The surface that this nanobody covers on UPF0125 protein JI745_26035, from Burkholderiales, consists mainly of a β-strand and a neighboring helical stretch. All structures and outcomes described here are model predictions, untested by experiment.

Target: MANAEPLAIELAYSPKPGKVERWALRLPAGSRVEDAILQSGVLTVHPELVLETLSVGVWGALRALDHPLRDRDRVEVYRPLKVDPKEARRLRYRSHRAKQAR

Starting nanobody: QVQLAETGGGLVQPGGARTLSCAASESLSNLYIMGWYRQAPGKPRELVAEITSDGSAKYGDSLKGRFTISRDNAANTVNLQMNNLAPEDTALYYCNALMKIDDWHYLYWGQGTQVTVSS

The predicted pose of the binder on its target:
Amino acid sequence: MANAEPLAIELAYSPKPGKVERWALRLPAGSRVEDAILQSGVLTVHPELVLETLSVGVWGALRALDHPLRDRDRVEVYRPLKVDPKEARRLRYRSHRAKQAR
Amino acid sequence: QVQLAETGGGLVQPGGARTLSCAASESLSNLYIMGWYRQAPGKPRELVAEITSDGSAKYGDSLKGRFTISRDNAANTVNLQMNNLAPEDTALYYCNALMKIDDWHYLYWGQGTQVTVSS
């Protein structure tokens, strides 16, 4: 016998301007924002995302990871703050040289 | 819709081993991520293992290297080898799969298979 209906949750992430990726999730009743993020695979698809540092919204309002979800909620994962452009270029350069030396 | 069917659960003694299998109704090549989760009574569902279509695997922190996930393309299954089982591994084990169609990701769950480790 089924106990409670699973929640139908949408999760959205925009990895760059003009591109939005969406997830259609079925989660157990009582699930939280954290559960949607962890169970969706979004952190695997986008390894630059780190759960503990994410800003997350539900229907446009910022929410904590322990915020309870309701059926048909939309979870929005926001892009993390960019690193200093000069530092980012330096790290990519070092990584590129190390890969080529192999 | 993707259908997922778990098999391999049951009763096992402490220290024992068990292989769970998840058969998919969709070719494994179309399922970007497949994984195993578990839920013990009164506890949240937690990641056990996941494997991407390229074969990269990721494991839950509490498993201490005792579990191995693998793909079997010939059998169209994703398998979880569990070794050195202990009572704390008693849980309902769920298979899931992530399919991508255009800009949408669809997550599917199996019905679960019970693993009970008894003293």

Numbering is sequential along each chain and follows no antibody scheme. Substitutions are made in the binder, and each design is compared with the baseline, the best design up to that point.

Lys58Met with Leu98Phe is predicted to be strongly unfavorable for binding. In the baseline, Lys58 in CDR2 grazes target Thr44, and Leu98 in CDR3 grazes target Trp23, Ser40 and Val45. The variant has no reliable pose, so its contacts cannot explain the loss.

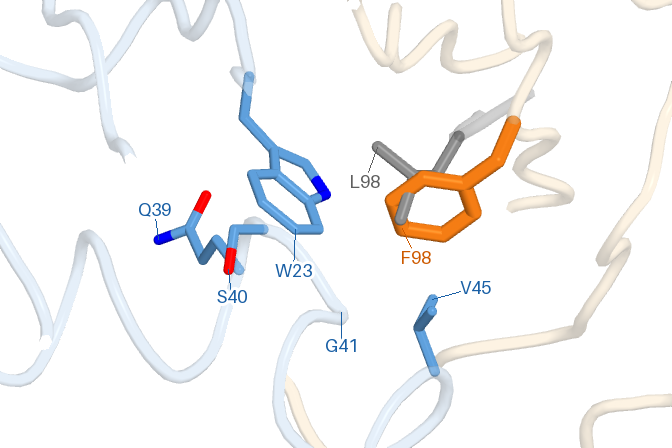
Leu98Phe near target Trp23, Ser40 and Val45, with the old side chain gray, the new one orange and target residues blue. Here and below, any dashes link polar atoms that lie close in one sampled model; a bond that most other predictions lack is treated as absent in the text.

Compared with the baseline, the binder carrying Ile33Leu and Leu107Phe shows a large predicted loss of affinity. Ile33 in CDR1 rests against target Thr44, while Leu107 in CDR3 forms a backbone hydrogen bond with target Ala24 and lies against Leu25. The variant cannot be placed with confidence, and the cause remains open.

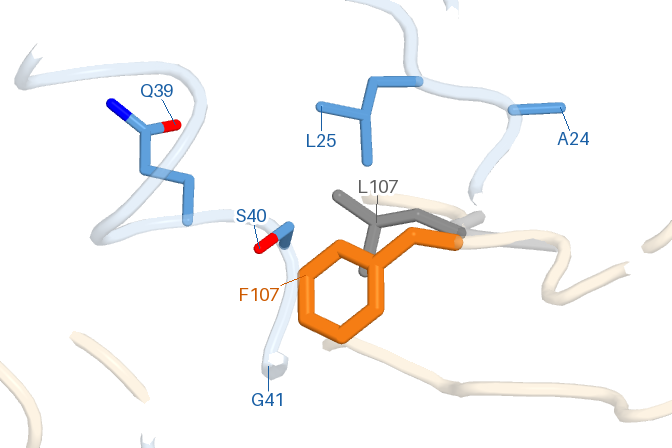
Leu107Phe with target Ala24, Leu25 and Ser40.

Ser56Arg rates as a predicted winner for binding and enters the baseline. Ser56 in CDR2 has no consistent target contact, whereas the longer arginine just reaches target Thr44. Binder Lys58 gains a hydrogen bond to that threonine, although binder Trp109 loses one to the backbone of target Arg26. The benefit may therefore be indirect.

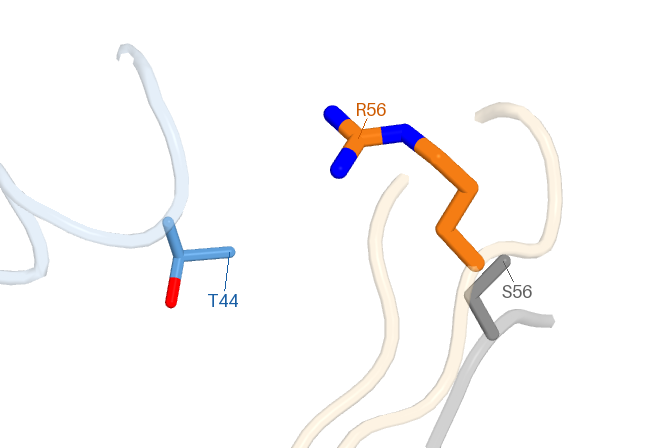
Ser56Arg with target Thr44.

With Tyr32Gln and Lys100Arg, the binder is predicted to bind more tightly, and both are retained. Gln32 in CDR1 preserves the tyrosine's contact with target Val45. In CDR3, Lys100 has no stable partner, but Arg100 forms a salt bridge with target Glu21. Binder His105 switches to hydrogen bonding with Glu21, while binder Asp103 loses its salt bridge to target Lys19. The new charge pair is a plausible contributor, but neither substitution is isolated.

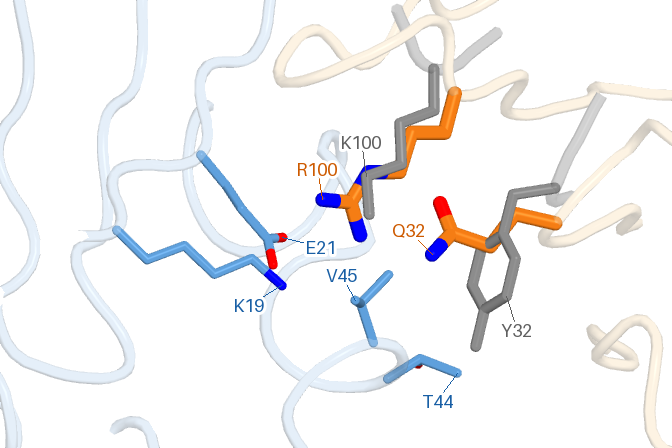
Tyr32Gln and Lys100Arg with target Lys19, Glu21 and Val45.

Ile33Arg with Thr52Phe is strongly unfavorable for predicted binding. Ile33 sits against target Gly41 and Thr44, and Thr52 in CDR2 lightly contacts Thr44. Larger side chains may crowd this helical patch, but no dependable pose emerges to show it.

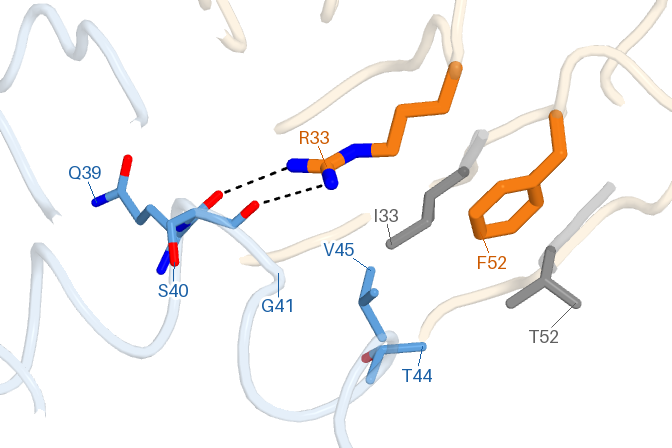
Ile33Arg and Thr52Phe with target Gly41 and Thr44.

Relative to the baseline, Glu50Ile brings a loss of predicted affinity. Glu50 in CDR2 both contacts and hydrogen bonds to target Thr44. Isoleucine keeps the contact but cannot accept a hydrogen bond, which probably accounts for the decline. Binder His105 also loses its bond to target Glu21.

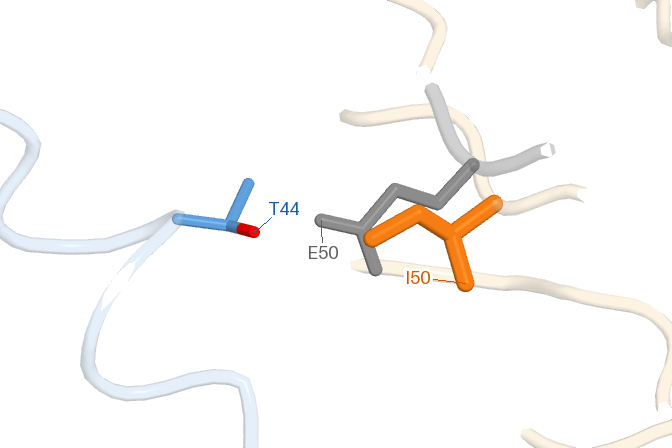
Glu50Ile with target Thr44.

Trp104Leu is a predicted loser for binding. The broad indole of Trp104 in CDR3 spans target Glu10, Arg22, Trp23 and Ala24, while leucine reaches only Arg22 and Trp23. This flat strand surface appears to reward wider coverage.

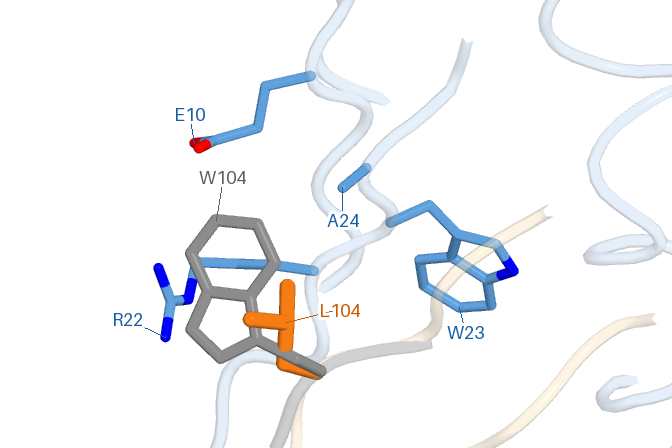
Trp104Leu with target Glu10, Arg22, Trp23 and Ala24.

Once Asp103Gln and Leu107Ser are introduced, the binder is expected to bind much more tightly, and this design becomes the baseline. Gln103 in CDR3 keeps the aspartate's backbone hydrogen bond with target Arg22. Leu107 by now only skims target Ala24 and Gln39, whereas Ser107 restores the backbone bond with Ala24 and the contact with Leu25. In the binder framework, Tyr37 and Arg45 gain hydrogen bonds to the backbones of target Leu38 and Arg26, respectively. The small serine may let the framework settle closer, although the two substitutions share the credit.

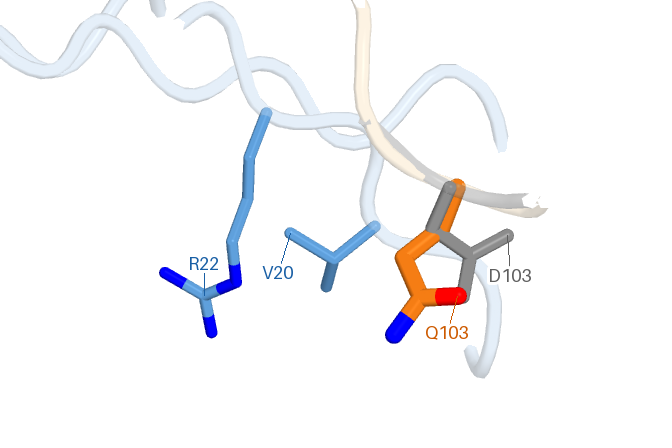
Asp103Gln with target Val20 and Arg22.

Lys58Gly with Leu98Ser is computed to be highly unfavorable for binding. Lys58 lightly touches target Leu43 and Thr44, and Leu98 lies against target Trp23, but neither replacement holds a contact. The pose shifts, and binder Tyr37 and Arg45 lose their bonds to the target backbone. Removing nonpolar support beside Trp23 may contribute.

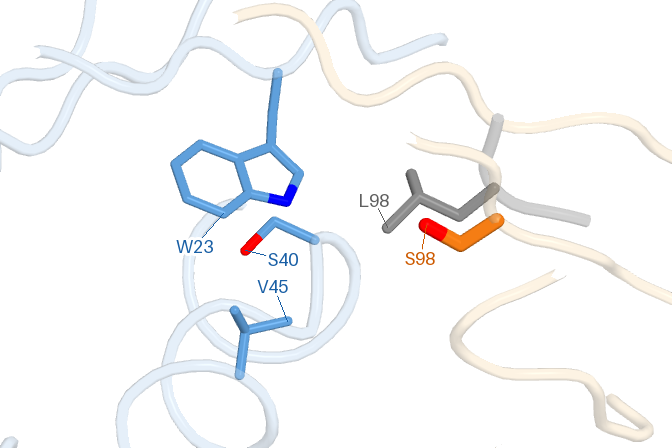
Leu98Ser with target Trp23, Ser40 and Val45.

The binder carrying Ile33Ser and Glu50His shows lower modelled affinity than the baseline. Both new residues only brush target Thr44, giving up the isoleucine's packing and the glutamate's hydrogen bond. Binder Arg56 gains a bond to the Thr44 backbone, but binder Arg45 loses contacts with target Arg26, Pro28 and Gln39.

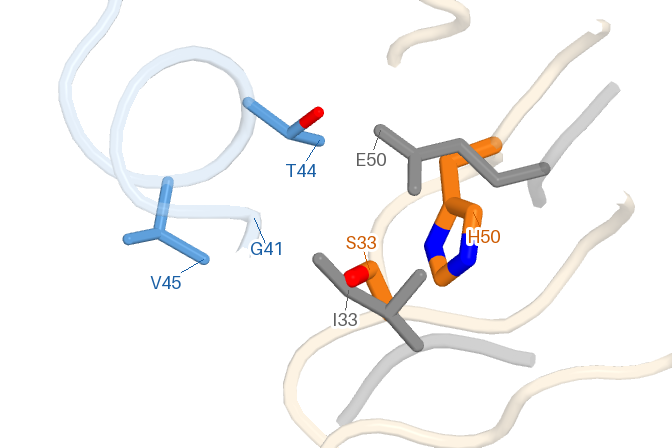
Ile33Ser and Glu50His with target Gly41, Thr44 and Val45.

Leu98Ile with Arg100His is a predicted loser by a wide margin. The β-branched Ile98 leaves target Trp23 and only grazes target Gln39 and Ser40. His100, shorter than arginine and mostly neutral, loses the salt bridge to target Glu21, and binder His105 loses its hydrogen bond there. Either substitution could be responsible.

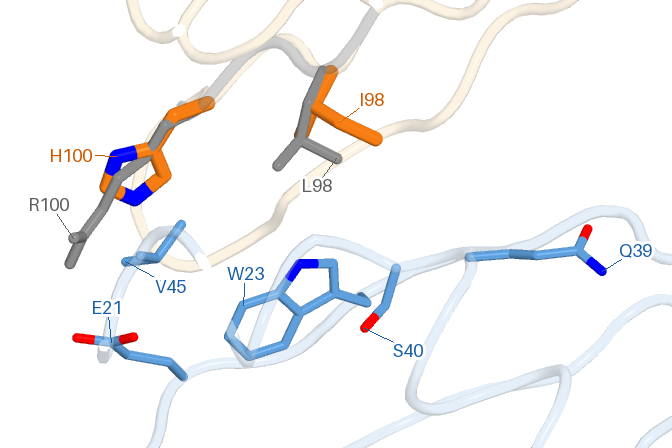
Leu98Ile and Arg100His with target Glu21, Trp23, Gln39 and Ser40.

With Gln32Ile and Ile33Ala, the binder is predicted to bind much more loosely. Position 32 makes marginal contact with target Val45 in either form, but Ala33 no longer reaches target Thr44, which suggests a packing defect. Binder Tyr37 and His105 also lose hydrogen bonds to target Leu38 and Glu21, respectively.

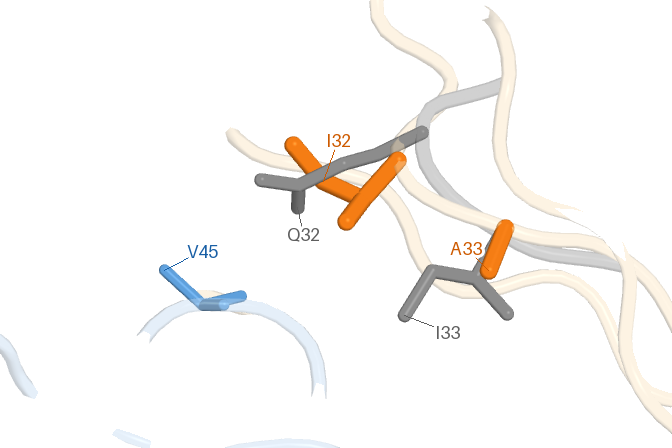
Gln32Ile and Ile33Ala with target Val45, the old binder laid onto the new pose.

Leu98Ala with His105Arg is markedly unfavorable for predicted binding. Both original residues lie against target Trp23. His105 also contacts target Val45, hydrogen bonds to Glu21 and pairs its backbone with Arg22 and Ala24. The variant yields no trustworthy pose, possibly because this junction of strand and helix is disturbed.

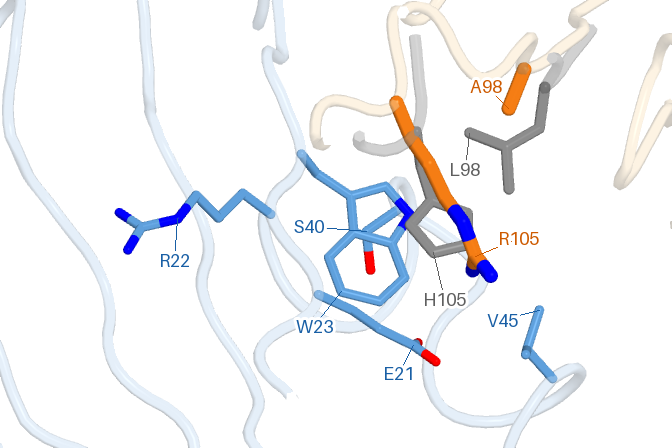
Leu98Ala and His105Arg with target Glu21, Arg22, Trp23 and Val45.

Against the baseline, the binder carrying Ser107Tyr shows a large loss of computed affinity. Tyrosine abandons the serine's contacts with target Ala24 and Leu25, instead lying against target Ser40 and hydrogen bonding to its backbone. Binder Tyr37 and Arg45 lose their bonds to the target backbone. A bulky ring here appears to disrupt both strand pairing and framework contact.

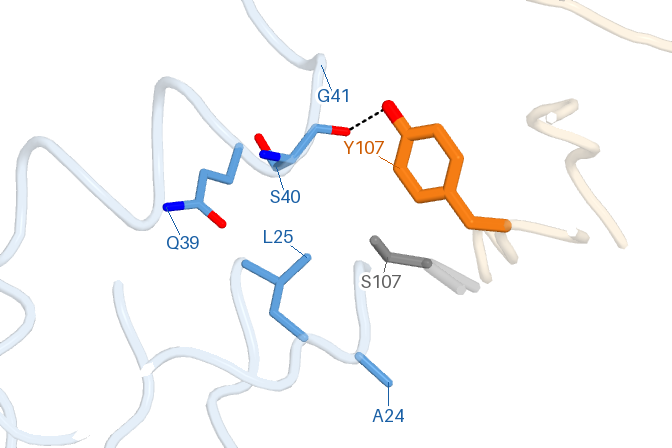
Ser107Tyr with target Ala24, Leu25 and Ser40.

Gln32Tyr with Arg100Lys, which restores two starting residues, rates as a heavy loser for predicted binding. Tyr32 adds only a slight contact with target Trp23 to that with Val45. Lys100 keeps the positive charge but not the salt bridge to target Glu21, suggesting that the guanidinium's geometry matters. Binder Leu98 and His105 also lose packing against target Trp23 and Val45, respectively.

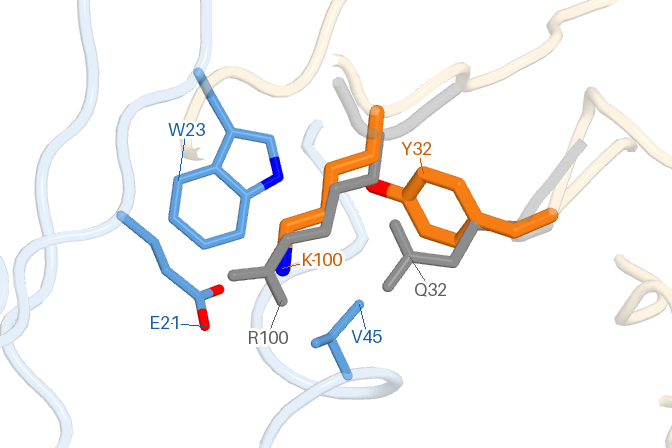
Gln32Tyr and Arg100Lys with target Glu21, Trp23 and Val45.

Once Lys58Ser and Asn96Arg are introduced, the binder is expected to bind far more loosely. Ser58 retains only the lysine's faint contact with target Thr44. Asn96 in CDR3 skims target Gln39, whereas Arg96 hydrogen bonds to the backbones of Gln39 and Ser40. Binder Tyr37 and Arg45 lose their bonds to the target backbone, so the long arginine may gain its contacts at the framework's expense.

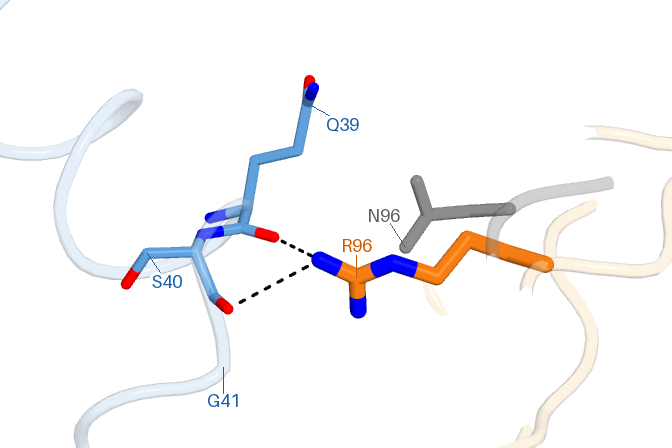
Asn96Arg with target Gln39, Ser40 and Gly41.

The best design overall carries Tyr32Gln, Ser56Arg, Lys100Arg, Asp103Gln and Leu107Ser. Its interface is confidently modelled, and its predicted binding is far better than that of the starting nanobody.

Final nanobody: QVQLAETGGGLVQPGGARTLSCAASESLSNLQIMGWYRQAPGKPRELVAEITSDGRAKYGDSLKGRFTISRDNAANTVNLQMNNLAPEDTALYYCNALMRIDQWHYSYWGQGTQVTVSS

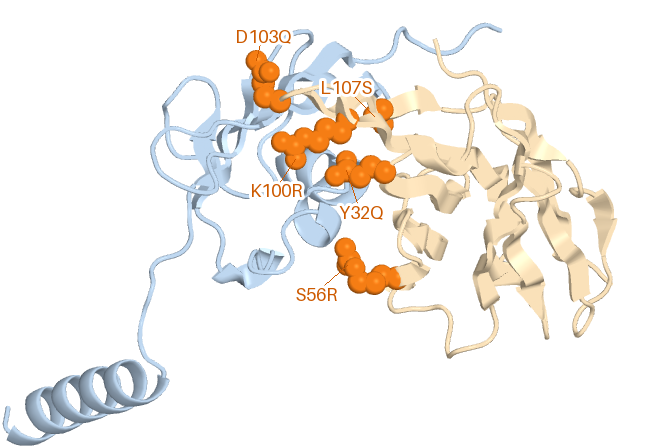
The final complex, with the target pale blue, the binder pale orange and side chains that differ from the start as orange spheres.

Along the target strand, the predictions favor a CDR3 that pairs its backbone with Arg22 and Ala24 through binder positions 103, 105 and 107, with a broad aromatic at 104 and a small residue at 107. They also favor binder Arg100 and His105 facing target Glu21, and binder Leu98 beside target Trp23.

On the helical side, target Thr44 is best served by a hydrogen-bond acceptor at binder position 50 and isoleucine at 33, with Arg56 and Lys58 nearby. Binder framework residues Tyr37, Arg45 and Trp109 complete the interface at target Leu38, Gln39 and Arg26. The preferences at binder positions 32, 33, 58, 98, 100, 103 and 105 are less certain because they rest on paired substitutions. The predictions argue against a bulky ring at 107, leucine at 104, a nonpolar residue at 50, and new contacts gained at the cost of the framework's hydrogen bonds.